Single and paired edits to a minibinder against a bacterial isochorismatase-like protein

The starting design is a helical minibinder of 66 residues, modelled against a helix and the neighbouring loops of a bacterial isochorismatase-like domain-containing protein.

Target sequence: MMKSCTAFLIIDVQVGSFEERKVLYNRTELLRVIQLLISKARSASAPIFYMKFNGKSGSSLRQGTPGWEIHKSIAPATGDVVLEKNHPDSFHKTSLQQELEMRNINRVVIAGIQSEICIDATCRRAYSLGYDVTLVKNGHSTYNSTVLSASQIIKHHNEIIGQWFASVKNSESIEF

Starting design: SKAEAAYIARSEKFYADFTLEELEEQLEYLEEEVAAGKYFDPELLREDKLKIEVLKKLIAEKKAAQ

A model of the two together, with the target as the first chain:
Amino acid sequence: MMKSCTAFLIIDVQVGSFEERKVLYNRTELLRVIQLLISKARSASAPIFYMKFNGKSGSSLRQGTPGWEIHKSIAPATGDVVLEKNHPDSFHKTSLQQELEMRNINRVVIAGIQSEICIDATCRRAYSLGYDVTLVKNGHSTYNSTVLSASQIIKHHNEIIGQWFASVKNSESIEF
Amino acid sequence: SKAEAAYIARSEKFYADFTLEELEEQLEYLEEEVAAGKYFDPELLREDKLKIEVLKKLIAEKKAAQ
Repeated sequence: MMKSCTAFLIIDVQVGSFEERKVLYNRTELLRVIQLLISKARSASAPIFYMKFNGKSGSSLRQGTPGWEIHKSIAPATGDVVLEKNHPDSFHKTSLQQELEMRNINRVVIAGIQSEICIDATCRRAYSLGYDVTLVKNGHSTYNSTVLSASQIIKHHNEIIGQWFASVKNSESIEF
Repeated sequence: SKAEAAYIARSEKFYADFTLEELEEQLEYLEEEVAAGKYFDPELLREDKLKIEVLKKLIAEKKAAQ
């Protein structure tokens, strides 16, 4: 029986994500959780993938600006994979699937920003592509919307994603 | 320091067009984060403290202008 080959996928945790007019819910804990999981992944020799979103002119994530860079508290190390994307779905028009397949990855652990956009889209796509998906319960966040608070959005997406598309696990219980 | 002065200038530019309410929301958020004391990265803590000082200055300026 072959062992599960797992990657850690960190989505859109860029400087500009923390420099929006609205505050990102629970920013310091999010970064701490991701740092913990990076450490766990490295201890298990699990590959780490960073997605960088390419924002348009006027965006806090505009390509080539300081805001576009991966947040330094979770900076990539030599050997980590850094991929750019122009869409919420991390697989859409990127080399992510190819990079995962080359490494015989069949399970992905997902964390990052925003719970209801890139995280949601990527979880669902990974499931449809046949990956075993784990969403880090306390490893994604977002902003208040005009209708829902950030905490409501996070709770809702943990619940919905967990019904079908992923195992939703607290960072402490995640193994690579 | 030169790095701190650059960070302060960048923060002032970022907050320049925020309303008083937006500035106060940012300040409350950062003060709560610092008070919680759960920083894993000392550089992030230092940066947040600088942001707090910038926010307090800008809030005071806007209140004086009312």

At one end of the interface, binder residues Asp17, Phe18, Glu22 and Gln26 gather around the target's Arg21, while the binder's Phe14 rests against target Glu19. In the middle, Tyr29 and Glu33 of the binder's second helix hydrogen-bond to the target backbone. Further along, binder Tyr39 and Phe40 lie against the target helix, and the binder's third helix offers Asp48 to target Arg27, and Glu43 and Glu47 to target Lys72. Every structure and effect reported here comes from a model that predicts and rates the interface, not from measurement. Each candidate is compared with the parent sequence, the best design up to that point.

1. Phe18→Pro + Asp48→Ser underperforms the starting design in silico. The edits remove a loop ring that lies against target Arg21 and a third-helix carboxylate that pairs with target Arg27, and the candidate cannot be placed reliably on the target. Either loss could be responsible, and neither edit is kept.

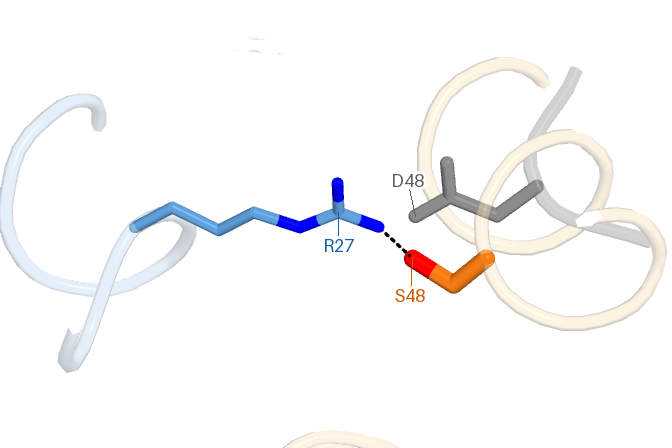
Asp48→Ser beside target Arg27, with the old side chain in gray, the new one in orange and the target residue in blue. Throughout, dashed lines are the polar contacts of just the one model drawn; the discussion ignores those that don't recur across predictions.

2. With Leu30→Ile + Phe40→Pro, predicted binding is stronger. Position 30, in the second helix, only grazes target Arg27 with either side chain. In the loop, Phe40 meets target Arg32 and Gln35, whereas proline also reaches Thr28, Leu31 and Ser73. Binder Glu33 gains a hydrogen bond to the backbone of target Arg27, although binder Leu44 loses its packing against that arginine. A compact, rigid proline may seat the loop more closely, but this pair alone cannot assign the credit. Both edits enter the parent sequence.

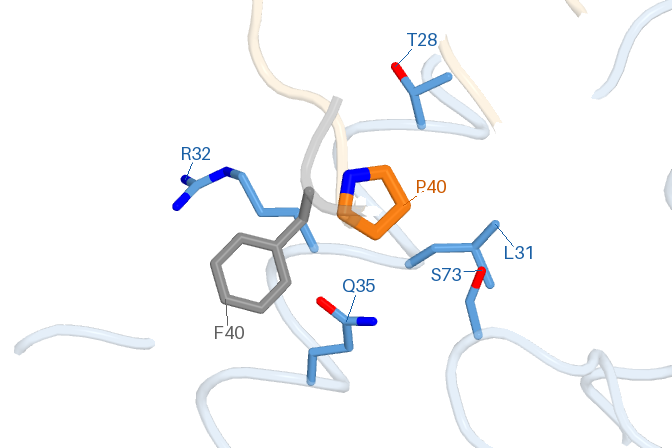
Phe40→Pro with target Thr28, Leu31, Arg32, Gln35 and Ser73.

3. Leu44→Phe outperforms the parent sequence in silico and is carried forward. From the third helix, leucine only brushes target Thr28 and Leu31, while phenylalanine lies against both and extends to Arg27 and His71. The broader ring probably fills space that leucine leaves open.

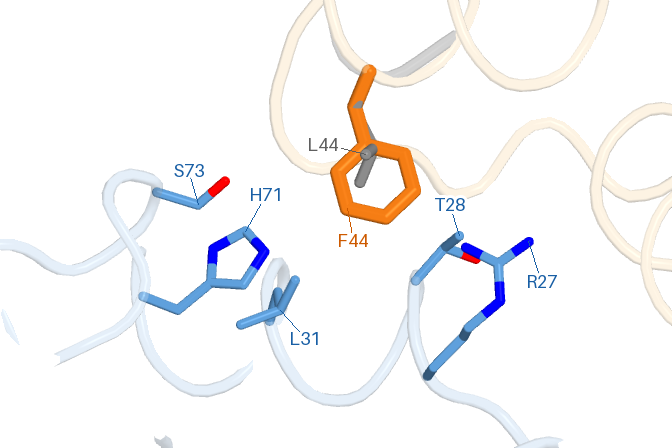
Leu44→Phe among target Arg27, Thr28, Leu31, His71 and Ser73.

4. Pro40→Phe, which restores the original loop residue, makes predicted binding much weaker. Proline sits against target Thr28 and Leu31, but with phenylalanine no dependable arrangement of the complex emerges. Since binder Ile30 is still present, the result suggests that proline matters to the gain in candidate 2. Pro40 stays.

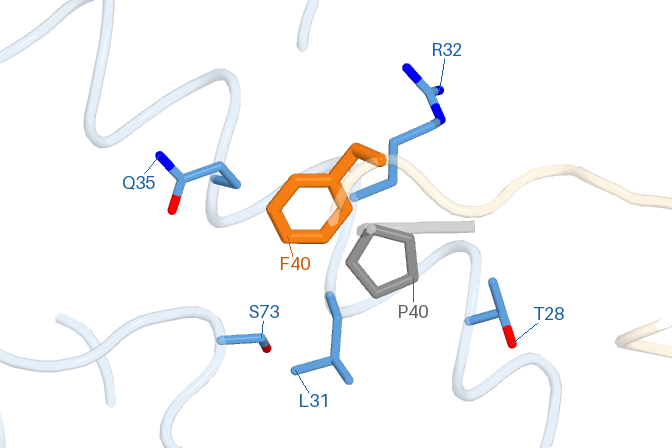
Pro40→Phe near target Thr28, Leu31, Arg32, Gln35 and Ser73.

5. Asp17→Tyr underperforms by a wide margin in silico and is dropped. This loop aspartate holds target Arg21 through both a salt bridge and a backbone hydrogen bond. The candidate's placement is uncertain, so its contacts cannot be read, but the loss of a negative charge beside the arginine is a plausible cause.

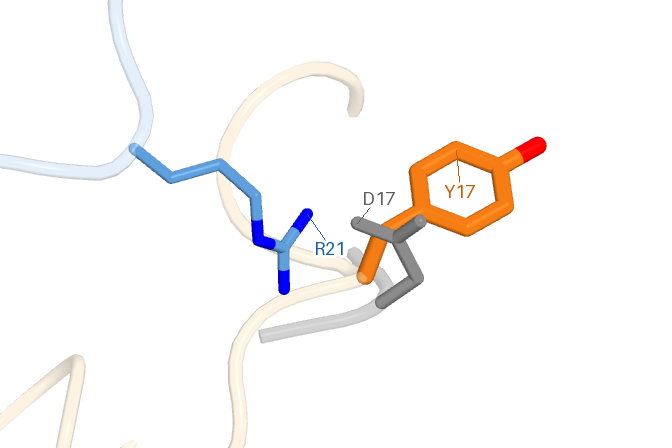
Asp17→Tyr beside target Arg21, with the variant laid onto the parent's pose.

6. Lys38→Thr leaves predicted binding about the same. The loop lysine forms a salt bridge with target Glu29 and a backbone hydrogen bond to target Thr28. Threonine gives up the charge pair but still touches Glu29 and hydrogen-bonds to Thr28, while binder Phe44 loses contact with target Arg27 and His71. The salt bridge appears dispensable in this setting, though without a gain the parent sequence keeps Lys38.

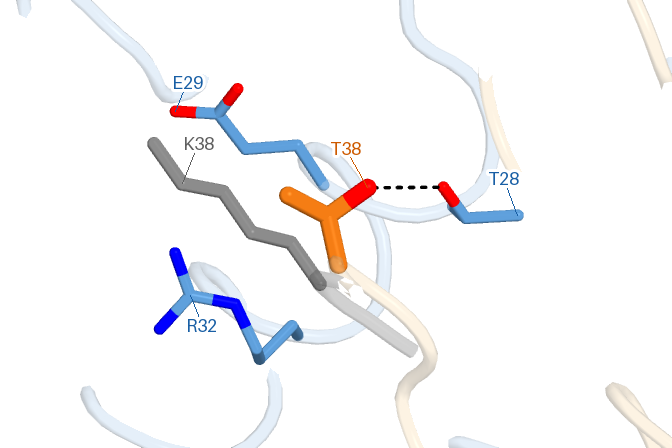
Lys38→Thr with target Thr28, Glu29 and Arg32.

7. Tyr29→Ala gives stronger predicted binding. In the second helix, tyrosine leans on target Val23 and hydrogen-bonds to target Asn144, and alanine retains only the valine contact. Binder Gln26 meanwhile gains a hydrogen bond to the backbone of target Glu20. Removing the bulky ring may let the helix settle more favorably against this target loop. Ala29 joins the parent sequence.

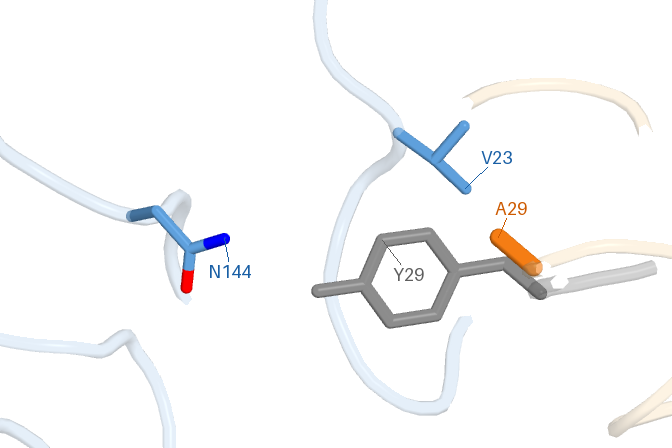
Tyr29→Ala with target Val23 and Asn144.

8. Predicted binding is far weaker with Glu22→Ile. The second-helix glutamate forms a salt bridge with target Arg21 that a hydrocarbon side chain cannot reproduce, and the model finds no trustworthy placement for the candidate. Together with candidate 5, this suggests that Arg21 needs both of its acidic partners. The edit is discarded.

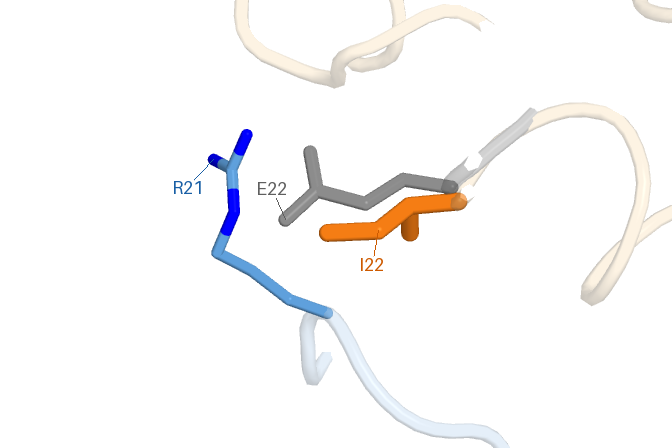
Glu22→Ile beside target Arg21, with the variant superimposed on the parent's pose.

9. Asp48→Gly heavily underperforms in silico. The third helix loses its salt bridge to target Arg27, and glycine makes no lasting contact in its place. Binder Glu33 also loses its hold on target Asn26 and the Arg27 backbone, and binder Gln26 leaves target Val23. A new salt bridge from binder Arg10 to target Glu19 does not compensate. The missing charge is a likely cause, and glycine may also loosen the helix, so Asp48 remains.

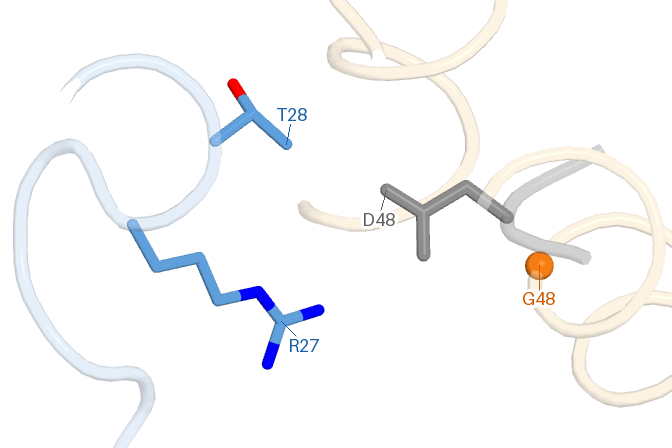
Asp48→Gly with target Arg27 and Thr28.

10. Pro40→Phe, now tried in a parent sequence carrying Ala29, again yields much weaker predicted binding and is set aside. This time the contacts can be read. Both residues touch target Leu31, Arg32 and Ser73, but phenylalanine trades Thr28 for Gln35. Binder Lys38 loses its backbone hydrogen bonds to target Thr28 and Glu29, and binder Glu33 no longer rests against Thr28. The large ring seems to lever the loop away from the start of the target helix.

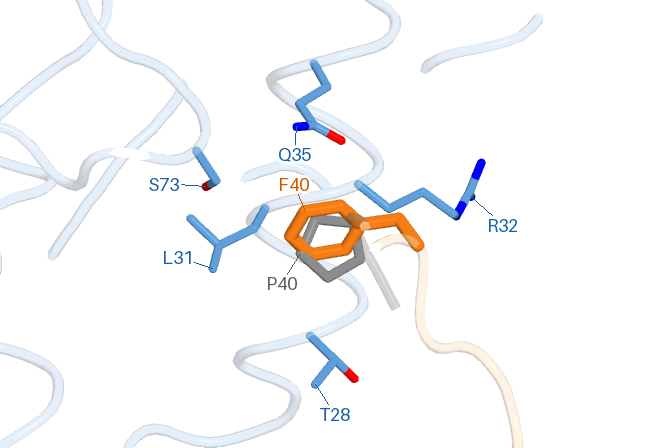
Pro40→Phe among target Thr28, Leu31, Arg32, Gln35 and Ser73.

11. Gln26→Asn + Phe44→Val roughly matches the parent sequence in silico. In the second helix, asparagine keeps the hydrogen bond to the backbone of target Arg21 and the contact with Val23, but not the bond to Glu20. In the third, valine merely skims target Thr28, His71 and Ser73, giving up the ring's broad packing. Binder Lys51 also comes near the similarly charged target Arg27. The edits could each be neutral or could offset one another, and the pair is not adopted.

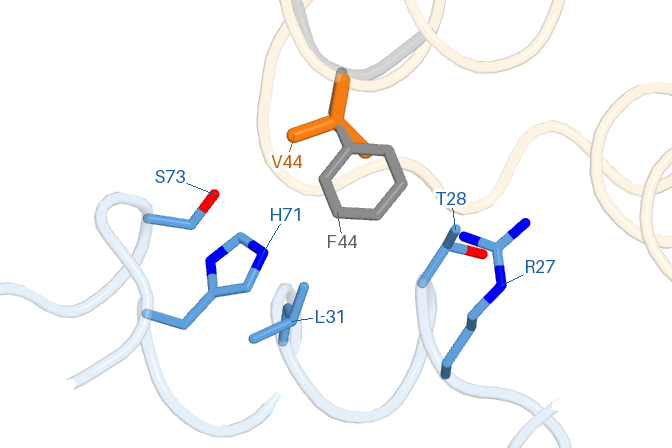
Phe44→Val with target Arg27, Thr28, Leu31, His71 and Ser73.

12. Ile30→Ser + Asp48→Glu markedly underperforms in silico. Serine hydrogen-bonds to target Arg27 and glutamate preserves the salt bridge to it, yet the binder shifts. Its Glu33 loses hydrogen bonds to the backbone of target Arg27 and Thr28, while its Phe44 picks up target Lys72 and Ser73. The longer acid may displace the binder, or losing isoleucine may disturb packing between its helices. The two cannot be separated here, and neither is retained.

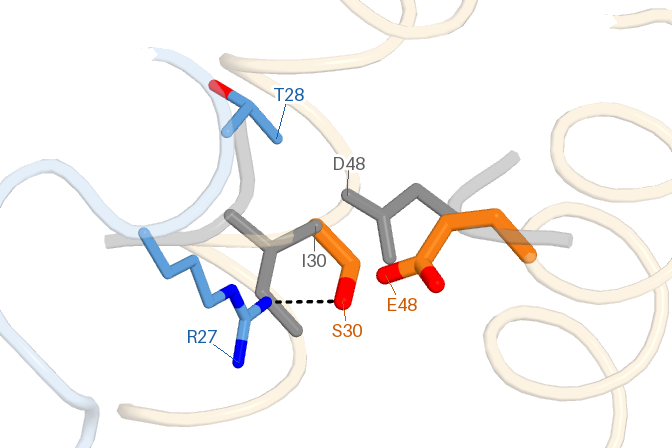
Ile30→Ser + Asp48→Glu around target Arg27 and Thr28.

13. Gln26→Asn on its own outperforms the parent sequence in silico and is carried forward. The shorter amide still bonds to the backbone of target Arg21 and touches Val23. However, the bond to target Glu20 disappears, binder Glu47 loses its salt bridge to target Lys72, and binder Lys51 approaches target Arg27, so the contacts do not explain the gain. The result does imply that Phe44→Val cancels this benefit in candidate 11.

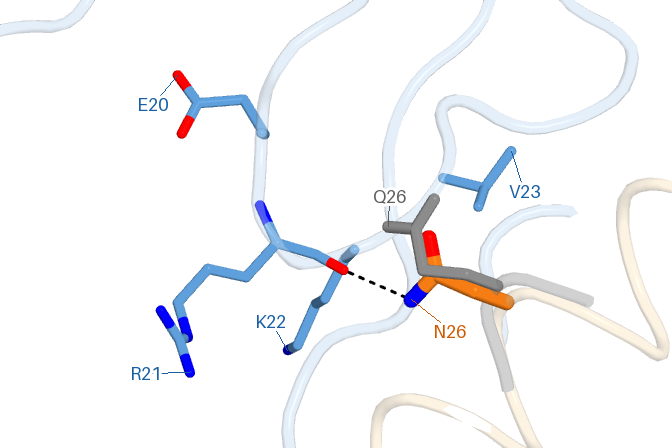
Gln26→Asn alongside target Glu20, Arg21, Lys22 and Val23.

14. Pro40→Tyr sharply weakens predicted binding and is rejected. Proline contacts target Thr28 and Leu31, whereas tyrosine leaves Thr28 and lies against Leu31, Arg32, Gln35 and Ser73. Binder Lys38 again loses its backbone hydrogen bonds to target Thr28 and Glu29. As with phenylalanine, an aromatic ring apparently reaches further along the target at the expense of the loop's seating.

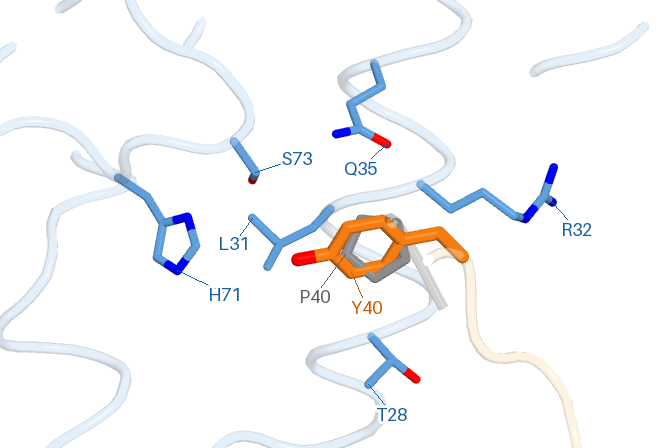
Pro40→Tyr with target Thr28, Leu31, Arg32, Gln35, His71 and Ser73.

15. Under Phe44→Glu, predicted binding is far weaker. The ring's packing against target Arg27, Thr28, Leu31 and His71 gives way to glancing contact with Leu31, His71 and Ser73, and binder Lys38 loses its backbone bonds to the target helix. A carboxylate probably suits this partly nonpolar patch poorly, despite the arginine nearby. Phe44 is kept.

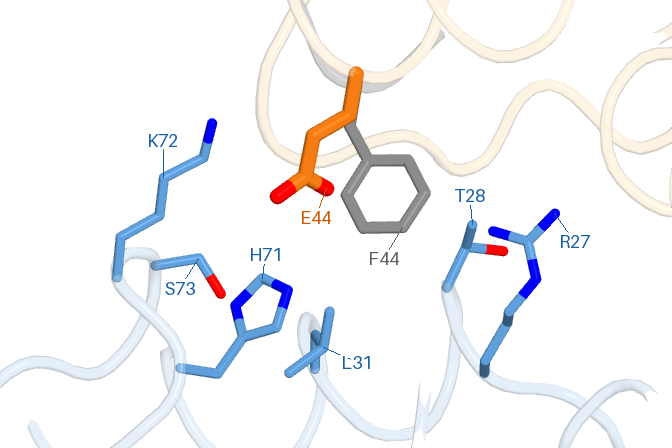
Phe44→Glu among target Arg27, Thr28, Leu31, His71, Lys72 and Ser73.

16. Phe18→Leu + Asn26→Leu greatly underperforms in silico. Binder Leu18 still touches target Arg21, and binder Leu26 lies along target Arg21, Lys22 and Val23, but its side chain cannot make asparagine's hydrogen bond. Arg21 also loses its backbone hydrogen bond from binder Asp17 and its salt bridge with binder Glu22, although binder Phe14 packs more widely. Nonpolar contact seems a poor substitute for this polar network. Neither edit can be blamed alone, and the parent sequence is unchanged.

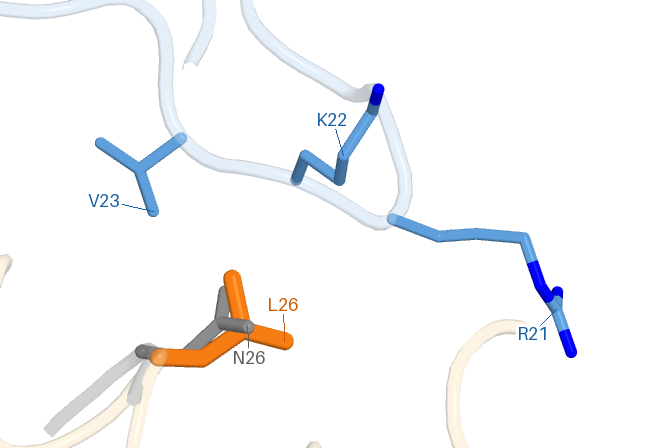
Binder Asn26→Leu beside target Arg21, Lys22 and Val23.

The best design overall is candidate 13, which carries Gln26→Asn + Tyr29→Ala + Leu30→Ile + Phe40→Pro + Leu44→Phe. It far outperforms the starting design in silico, and its interface is predicted with confidence.

Final design: SKAEAAYIARSEKFYADFTLEELEENLEAIEEEVAAGKYPDPEFLREDKLKIEVLKKLIAEKKAAQ

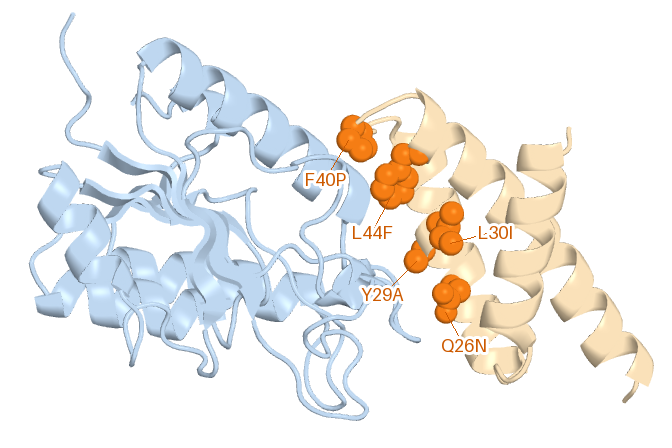
The whole final complex, with the target in pale blue, the binder in pale orange and the side chains that differ from the start as orange spheres.

The predictions favor a binder that meets both target arginines with acids. Around target Arg21, that means binder Asp17 and Glu22, with Phe18 alongside and a short amide at position 26 bonding to the target backbone. At target Arg27, it means binder Asp48, supported by Glu33, which also bonds to the backbone of target Arg27 and Thr28 but is never itself edited. The remaining preferences appear to concern shape: a small side chain at binder position 29 against target Val23, proline at 40 against target Thr28 and Leu31, and an aromatic ring at 44 spanning target Arg27, Thr28, Leu31 and His71. Binder position 38 accepts either lysine or threonine. The predictions disfavor removing the acids at 17, 22 or 48, placing an aromatic ring at 40, and putting an acid, or probably a small side chain, at 44. Added contacts tend not to help when they cost the backbone hydrogen bonds at the start of the target helix.